Designing a minibinder against a Campylobacter concisus periplasmic protein

The target, a periplasmic protein from Campylobacter concisus, or possibly one domain of it: MDKFINSFNESKSLTRVDKGMWKDGDKGGGVDVNNKIYNILIEGTMENSKMGNGLLYLKENDDIILSITMVAGGFGSGAPQNGEYTVDTYRNRRKDKDYNPGMNIHGVGFSFNLNPQFKTERSLLRIHPDGNNKGTLGCIGVTGTQKELLEFEEIMKNLLKHKKSIHATINIKNNPNNSKPPKKLQ

The starting binder, 63 residues long: MKVKDFTDEQIEKLLEIVKKKADEKGEADEFVFRKPKTREDKIHFLGMYLTAEELIKEVEEME

Predicted complex (target, then binder):
């Protein structure tokens, strides 16, 4: 019964994710995950010509099951264009060859690839923690406490064990980087 | 010493160091697709690969 999940979607303080919803033991019940449709919605507004701010929502069958604050861009090419993306490819950024201090904060380091579903010259876009300096060179930087970041990381890792990718929509109000409206998947 | 005090020459040398690290990680395309142009963007790019403490140590070793 989906009552438990629906009650969380109605919370106006979705930045406090229900930590018990995605336990390690729940990974063993992956049948429910496989039968559900997941979408990421990244919404915000521009703070300046290069940086957007807002929220990332993870949806399960249109119900918001997690939200976390984010910054979009800030440096370089600025905020990602509005449009449709897929999210895949988890990397642990805490150590060894994948270590990247700009993708680490509060001891939490990760990235997920953010793949435009429209033609663009922009590449190597990712979702990762926003490190020491507010803003990214063009990626989505998730923000929050260590617990919020760990919970986001764990939920996304678990989803990607069962899904090839997760569909994402970026919709940042007044985004100057949209020279063309995004095309729907064709 | 602080990162804001780096000279342009020091920043360019640091960018070469970071390019090498990115290449070792199989991420050399970051330089092709994200080539920073302004001082602010260059410093932010450096911080993706090295902490402020590591950058300062690298600059001090240039002397």
């Amino acid at each position: 019964m989906d009552k438990f999940i629906n009650s969380f979607n109605e919370s106006k303080s979705l930045t406090r994710v229900d930590k018990g919803m995605w336990k390690d033991g729940d990974k063993g019940g992956g049948v429910d995950v496989n039968n559900k449709i997941y979408n990421i919605l990244i919404e915000g507004t521009m703070e300046n010509s290069k940086m957007g701010n807002g929220l990332l929502y993870l949806k399960e069958n249109d119900d918001i099951i997690l939200s976390i604050t984010m910054v979009a861009g800030g440096f370089g090419s600025g905020a990602p264009q509005n449009g449709e993306y897929t999210v895949d490819t988890y990397r642990n950024r805490r150590k060894d060859k994948d270590y990247n201090p700009g993708m680490n904060i509060h001891g939490v380091g990760f990235s997920f690839n953010l793949n435009p579903q429209f033609k663009t010259e922009r590449s190597l876009l990712r979702i990762h923690p926003d490190g020491n300096n507010k803003g990214t060179l063009g990626c989505i930087g998730v923000t929050g406490t260590q617990k919020e970041l760990l919970e986001f990381e764990e939920i996304m890792k678990n989803l990607l064990k069962h899904k090839k990718s997760i569909h994402a929509t970026i919709n940042i109000k007044n985004n100057p980087n949209n020279s063309k409206p995004p095309k729907k998947l064709q | 010493m602080k990162v804001k005090d780096f000279t342009d020459e020091q920043i360019e040398k640091l960018l070469e160091i970071v390019k090498k690290k990115a290449d070792e990680k199989g991420e050399a395309d970051e330089f092709v697709f994200r080539k920073p142009k302004t001082r602010e963007d260059k410093i932010h790019f450096l911080g993706m690969y090295l902490t402020a403490e590591e950058l300062i140590k690298e600059v001090e070793e240039m002397e």

The site on the target is mostly loops, including Phe75 to Ser77, Lys97 to Met103, Glu121 to Leu124 and Asn132 to Leu137. Arg93 also lies in a loop, while Arg91 and Arg126 sit on strands. All structures and binding outcomes here are computed, so experiments might tell a different story.

Each round makes one or more swaps in the baseline, the best design so far. Swaps are always in the binder, and residues numbered above 63 always belong to the target.

1. Does the binder attach better with lysine in place of Glu27, in a loop, and threonine in place of Asp41, in helix 3? The starting design has no reliable placement on the target, so neither residue has known contacts. No, it is predicted to attach less well. The variant cannot be placed reliably either, leaving the loss unexplained.

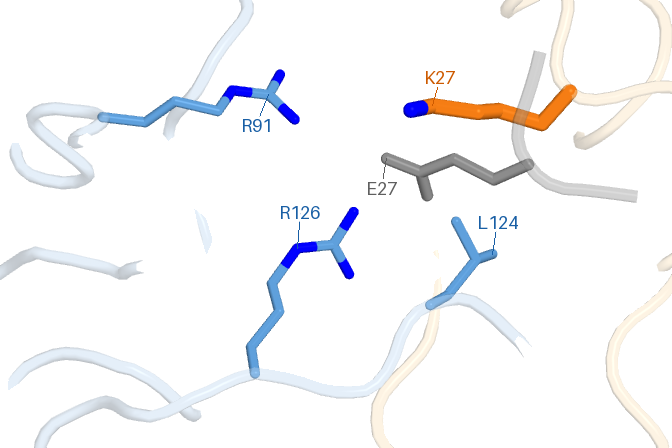
Lysine (orange) in place of Glu27 (gray), with target Arg91, Leu124 and Arg126 (blue) and the old binder laid onto the new pose. Dashes in these pictures mark polar contacts in a single prediction; the text goes by what most predictions agree on, which may be fewer bonds.

2. Is affinity gained or lost with methionine in place of Phe33 in helix 2, plus glycine in place of Glu40 and glutamine in place of Tyr49 in helix 3? Predicted affinity is lost. With no trustworthy pose before or after, no single swap can be blamed.

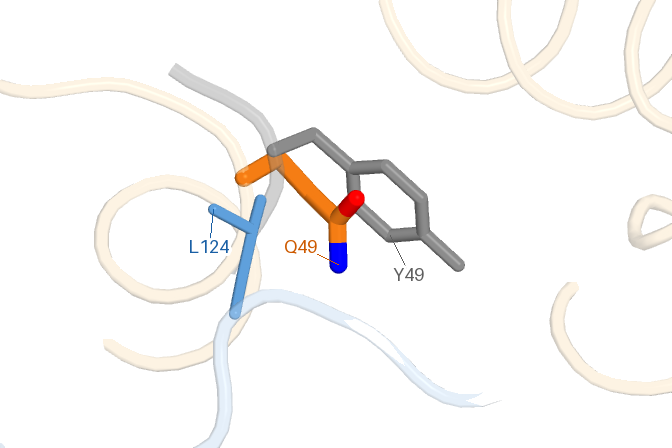
Glutamine in place of Tyr49, near target Leu124, with the old binder laid onto the new pose.

3. Does valine in place of the loop residue Asp29 damage binding? It does; modelled binding suffers. The swap trades a charge for a branched hydrocarbon, but the binder's position remains too uncertain to say why that matters.

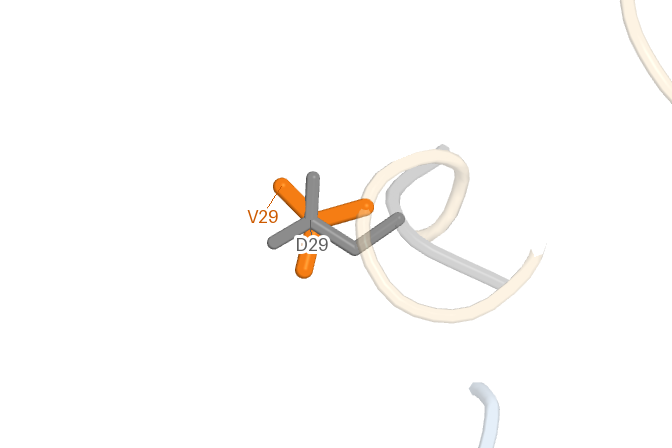
Valine in place of Asp29, with the old binder laid onto the new pose and no target residue close enough to draw.

4. Is attachment better with leucine in place of Asp29 in the loop, threonine in place of Phe33 in helix 2 and leucine in place of Met48 in helix 3? No, it is expected to be weaker. There are still no dependable contacts to interpret, and the starting design remains the baseline.

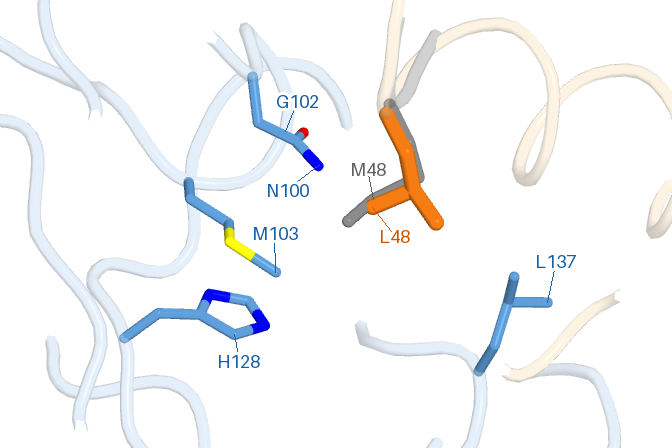
Leucine in place of Met48, with target Asn100, Gly102, Met103, His128 and Leu137.

5. Does the binder gain or lose affinity with glutamine in place of Lys25, in helix 1, and methionine in place of Leu50, in a loop? It gains predicted affinity, and both swaps enter the baseline. A credible pose now appears. Gln25 hydrogen-bonds to the target's Arg93, Asn100 and Tyr99 backbone, rests against Asp98, and bonds to Arg91 through its own backbone. Met50 only grazes Pro101. A neutral amide plausibly suits these arginines better than a positive lysine, though the paired swaps cannot be separated.

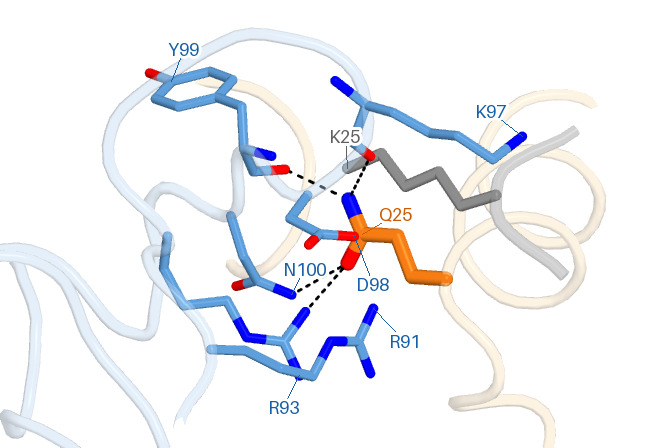
Glutamine in place of Lys25, with target Arg91, Arg93 and Lys97 to Asn100.

6. His44, in helix 3, lies against the target's Phe75, Asn133 and Leu137 and hydrogen-bonds to the Gly135 backbone. Does isoleucine in its place harm binding? It does; computed binding weakens. Isoleucine keeps the same packing partners but cannot make the hydrogen bond, which probably accounts for the loss.

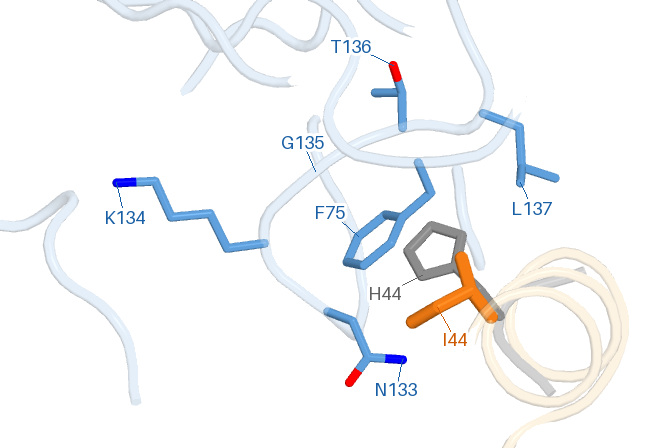
Isoleucine in place of His44, with target Phe75 and Asn133 to Leu137.

7. Met48, in helix 3, packs against the target's Gly102 and Met103 and shares a backbone-to-backbone hydrogen bond with Gly102, while Met50 brushes Pro101. Does the binder attach better with valine in place of each? No, it is predicted to attach far less well, and its pose becomes uncertain. Valine is short, branched and poorly suited to helices, so it may unsettle position 48, but either swap could contribute.

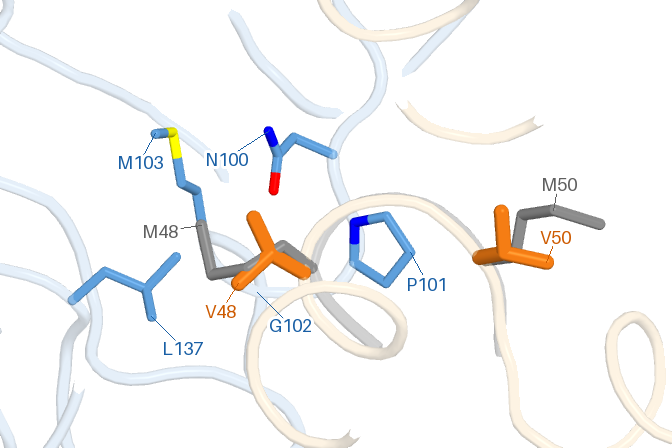
Valines in place of Met48 and Met50, with target Asn100 to Met103 and Leu137.

8. Glu24, in helix 1, has no lasting target contact, and the loop residue Asp29 just reaches Ser123 and Leu124. Is affinity gained or lost with alanine in place of Glu24 and leucine in place of Asp29? Predicted affinity falls sharply. The binder again has no reliable placement, and the sparse original contacts do not explain so large a loss.

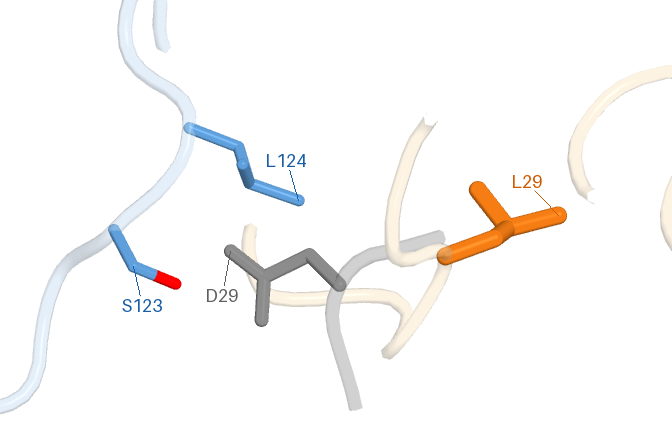
Leucine in place of Asp29, with target Ser123 and Leu124 and the variant laid onto the earlier design's pose.

9. Is binding damaged by proline in place of Glu16 in helix 1, with tyrosine in place of Gly47 and glutamine in place of Met48 in helix 3? Glu16 has no steady partner, Gly47 skims the target's Pro101, Gly102 and Asn133, and Met48 meets Gly102 and Met103. It is not; modelled binding improves, and all three swaps carry forward. Tyr47 packs against Asn132 and Asn133, and its backbone hydrogen-bonds to Asn132. Gln48 gives up Met103, keeps the Gly102 contacts and adds a hydrogen bond to Asn100. Pro16 makes no steady contact. The added packing and polar bonds may explain the gain, though no swap is tested alone.

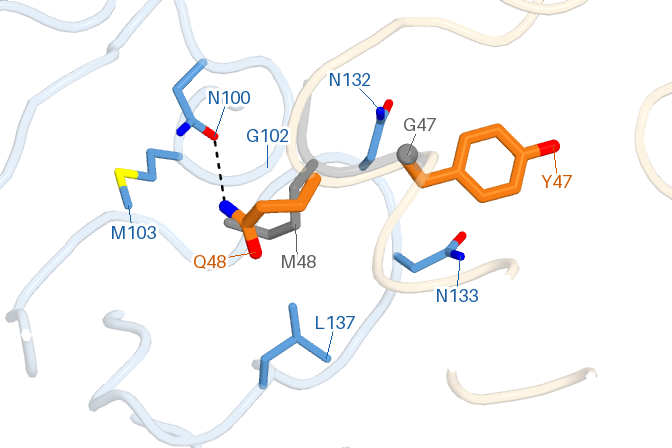
Glutamine in place of Met48 and tyrosine in place of Gly47, with target Asn100, Gly102, Met103, Asn132 and Asn133.

10. Gln25 now hydrogen-bonds with the target's Arg91, Arg93, Asn100 and the backbones of Lys97 and Tyr99, while Tyr47 meets Asn132 and Asn133. Is attachment better with histidine in place of Gln25 and leucine in place of Tyr47? No, it is predicted to be far weaker. His25 reaches only Lys97, and Leu47 makes glancing contact with Pro101, Gly102 and Asn133, although the binder's Gln48 picks up Leu137. A rigid ring probably cannot reproduce glutamine's network, but both positions lose contacts.

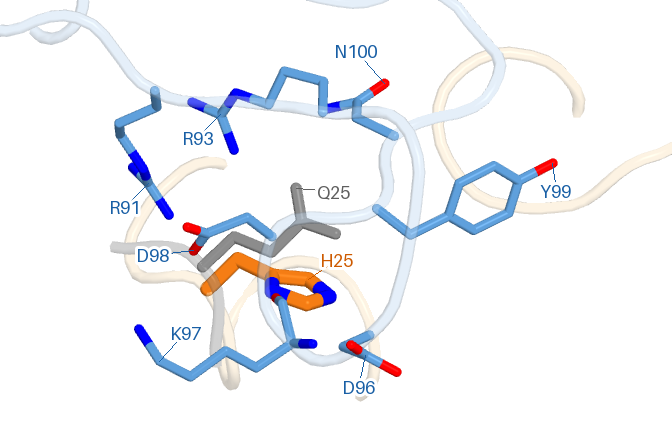
Histidine in place of Gln25, with target Arg91, Arg93 and Asp96 to Asn100.

11. Asp41, in helix 3, hydrogen-bonds to the backbone of the target's Gly76. Does tryptophan in its place raise or lower affinity? It lowers computed affinity. Trp41 leans on Leu137, and the binder's Gly26 backbone gains a bond to Arg126, but these apparently do not repay the lost Gly76 bond.

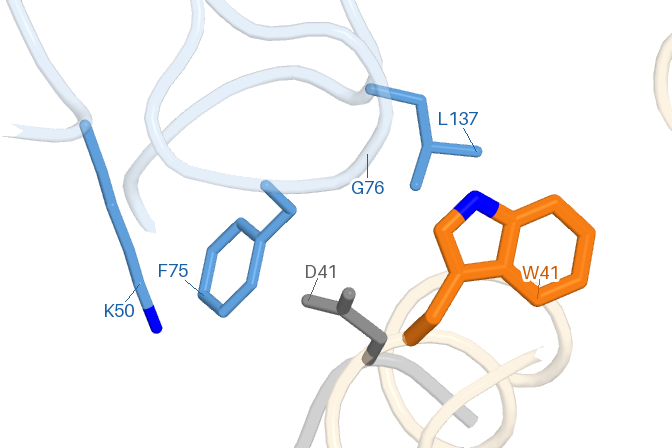
Tryptophan in place of Asp41, with target Lys50, Phe75, Gly76 and Leu137.

12. The loop residue Glu27 forms salt bridges with the target's Arg91, Arg93 and Arg126. Does valine in its place damage binding? It does; predicted binding suffers. Val27 only brushes Arg93, Leu124 and Arg126. The binder's Gln25 also loses its bonds to Arg91 and Arg93 and its packing with Asp98, while Gln48 gains Leu137. The negative charge likely both pairs with the arginines and steadies the neighbouring network.

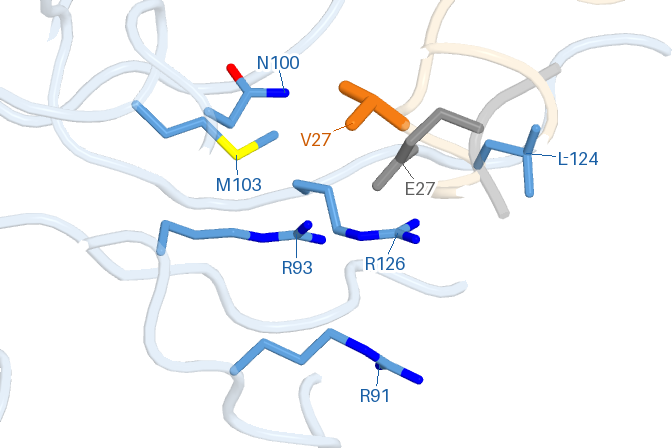
Valine in place of Glu27, with target Arg91, Arg93, Leu124 and Arg126.

13. Tyr49, in helix 3, rests on the target's Asn100. Does the binder attach better with glutamine in its place? No, it is expected to attach less well. Gln49 scarcely reaches Asn100 and Pro101, and the binder's Gln25 loses its bond to Arg93. The broad aromatic ring seems to support this region in a way that a flexible amide does not.

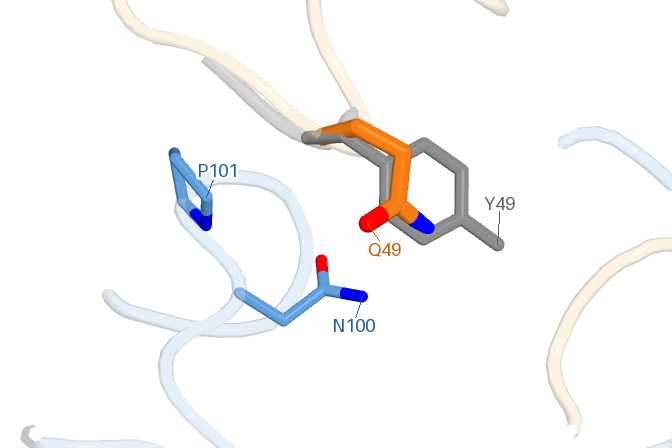
Glutamine in place of Tyr49, with target Asn100 and Pro101.

14. Pro36, in the loop between helices 2 and 3, has no lasting target contact. Is affinity gained or lost with leucine in its place? Predicted affinity rises greatly, and Leu36 joins the baseline. Leucine itself only grazes the target's Gly76 and Leu137, but the binder's Phe31 gains packing against Ser77 and Arg122, and its Lys35 against Gly76. The benefit is probably indirect: removing proline's backbone constraint may let helix 2 settle onto the target.

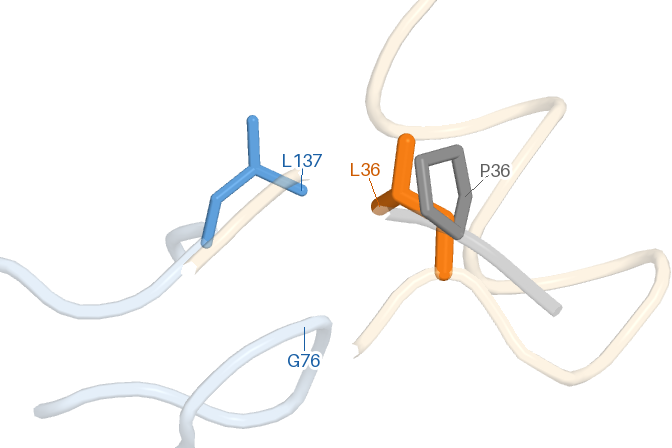
Leucine in place of Pro36, with target Gly76 and Leu137.

15. Gln25 holds its hydrogen-bond network, and Phe31, in helix 2, lies against the target's Ser77, Glu121 and Arg122. Do aspartate in place of Gln25 and valine in place of Phe31 harm binding? They do; modelled binding suffers badly. Asp25 retains only its backbone bond to Arg91, and Val31 meets only Glu121. Both side chains are probably too short, and aspartate also lacks glutamine's hydrogen-bond donor. How the loss divides between them is unknown.

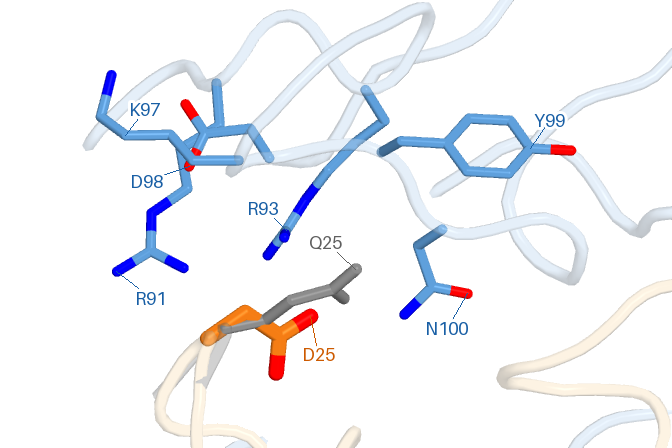
Aspartate in place of Gln25, with target Arg91, Arg93 and Lys97 to Asn100.

16. Glu27 pairs with the target's arginines, Lys35 in helix 2 rests on Gly76 and Ser77, and Tyr47 meets Asn132 and Asn133. Is attachment better with aspartate in place of Glu27, glutamate in place of Lys35 and leucine in place of Tyr47? No, it is predicted to be about as before, so the baseline stays. Asp27 keeps the salt bridges and Glu35 keeps the packing, while Leu47 makes only faint contact. Elsewhere in the binder, the Gly26 backbone bonds to Arg126 and Asp29 to Ser123, but Gln25 loses Arg93 and Asp98. Charge may matter more than length at position 27, though gains and losses could also be cancelling.

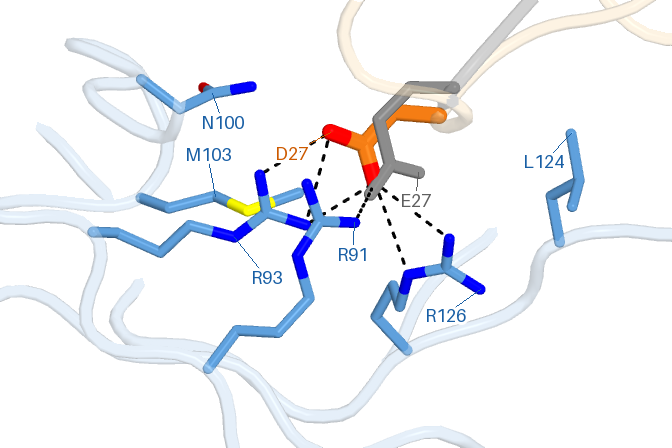
Aspartate in place of Glu27, with target Arg91, Arg93, Leu124 and Arg126.

17. Does affinity rise or fall with glutamate in place of Asp41, which bonds to the target's Gly76 backbone? Computed affinity falls steeply. Glu41 lies against Phe75 without that bond, and the binder's His44 loses its packing with Gly135 and Leu137. Since the charge is unchanged, the extra methylene probably pushes the carboxylate out of position and disturbs the fit nearby.

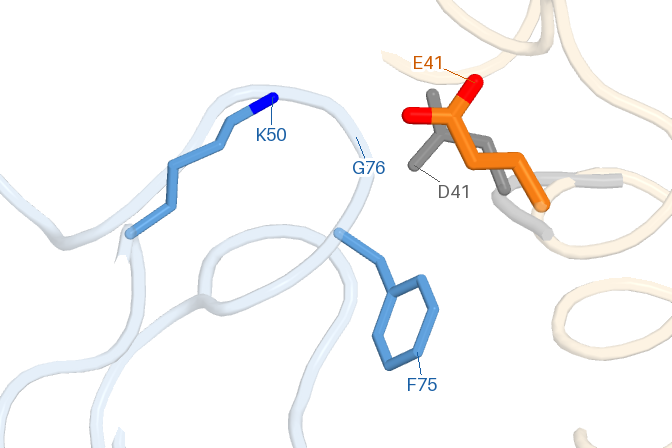
Glutamate in place of Asp41, with target Lys50, Phe75 and Gly76.

18. Gln25 bonds to the target's Arg91, Arg93 and the loop from Lys97 to Asn100, while Tyr47 meets Asn132 and Asn133. Do methionine in place of Gln25 and lysine in place of Tyr47 damage binding? They do; predicted binding weakens. Met25 keeps the backbone bond to Arg91 and packs against Tyr99 and Asn100. Lys47 merely skims Pro101, Gly102 and Asn133, and the binder's Glu27 adds packing with Arg93. Nonpolar contact seems a poor substitute for glutamine's hydrogen bonds, though losing the tyrosine may also count.

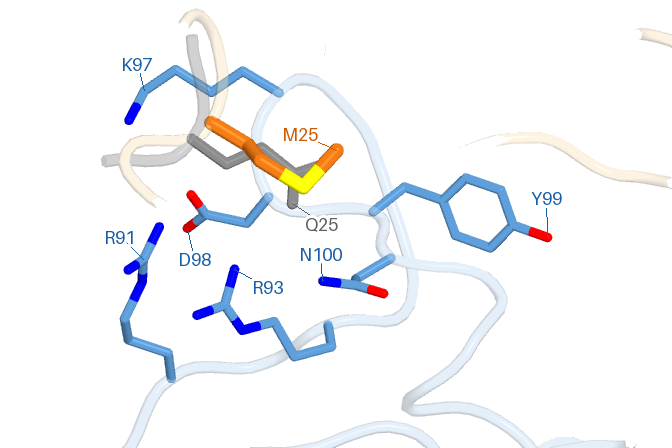
Methionine in place of Gln25, with target Arg91, Arg93 and Lys97 to Asn100.

The best design is the baseline set in round 14, carrying Pro16, Gln25, Leu36, Tyr47, Gln48 and Met50. It is predicted to bind far better than the start, with a confidently modelled interface.

Its sequence: MKVKDFTDEQIEKLLPIVKKKADEQGEADEFVFRKLKTREDKIHFLYQYMTAEELIKEVEEME

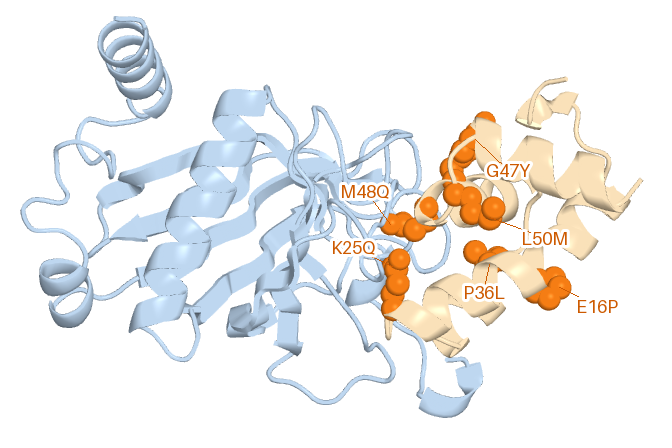
The whole final complex, with the target pale blue, the binder pale orange and the side chains that differ from the start as orange spheres.

Against this target, the predictions favor an acidic side chain at binder position 27, facing Arg91, Arg93 and Arg126. Glutamate serves, and aspartate appears tolerated. Beside it they favor glutamine at 25, whose amide can both donate and accept hydrogen bonds, although every swap there comes with another.

Along helix 3, they favor polar groups that reach the target's loop backbone: a short aspartate at 41 for Gly76, and histidine at 44 for Gly135. Tyrosine is preferred at 49, against Asn100. Tyr47 and Gln48 add contacts with Asn132 and Asn100, though their benefit is seen only in combination, and Phe45 packs against Leu137 but goes untested. Leucine is strongly favored over proline at 36, apparently because it helps the binder's Phe31 and Lys35 pack around the target's Gly76, Ser77 and Arg122.

The predictions argue against removing the charge at 27, enlarging the side chain at 41, or giving up the hydrogen bond at 44 or the ring at 49. Less certainly, they also disfavor hydrophobic residues at 29 and valine at 31, 48 or 50.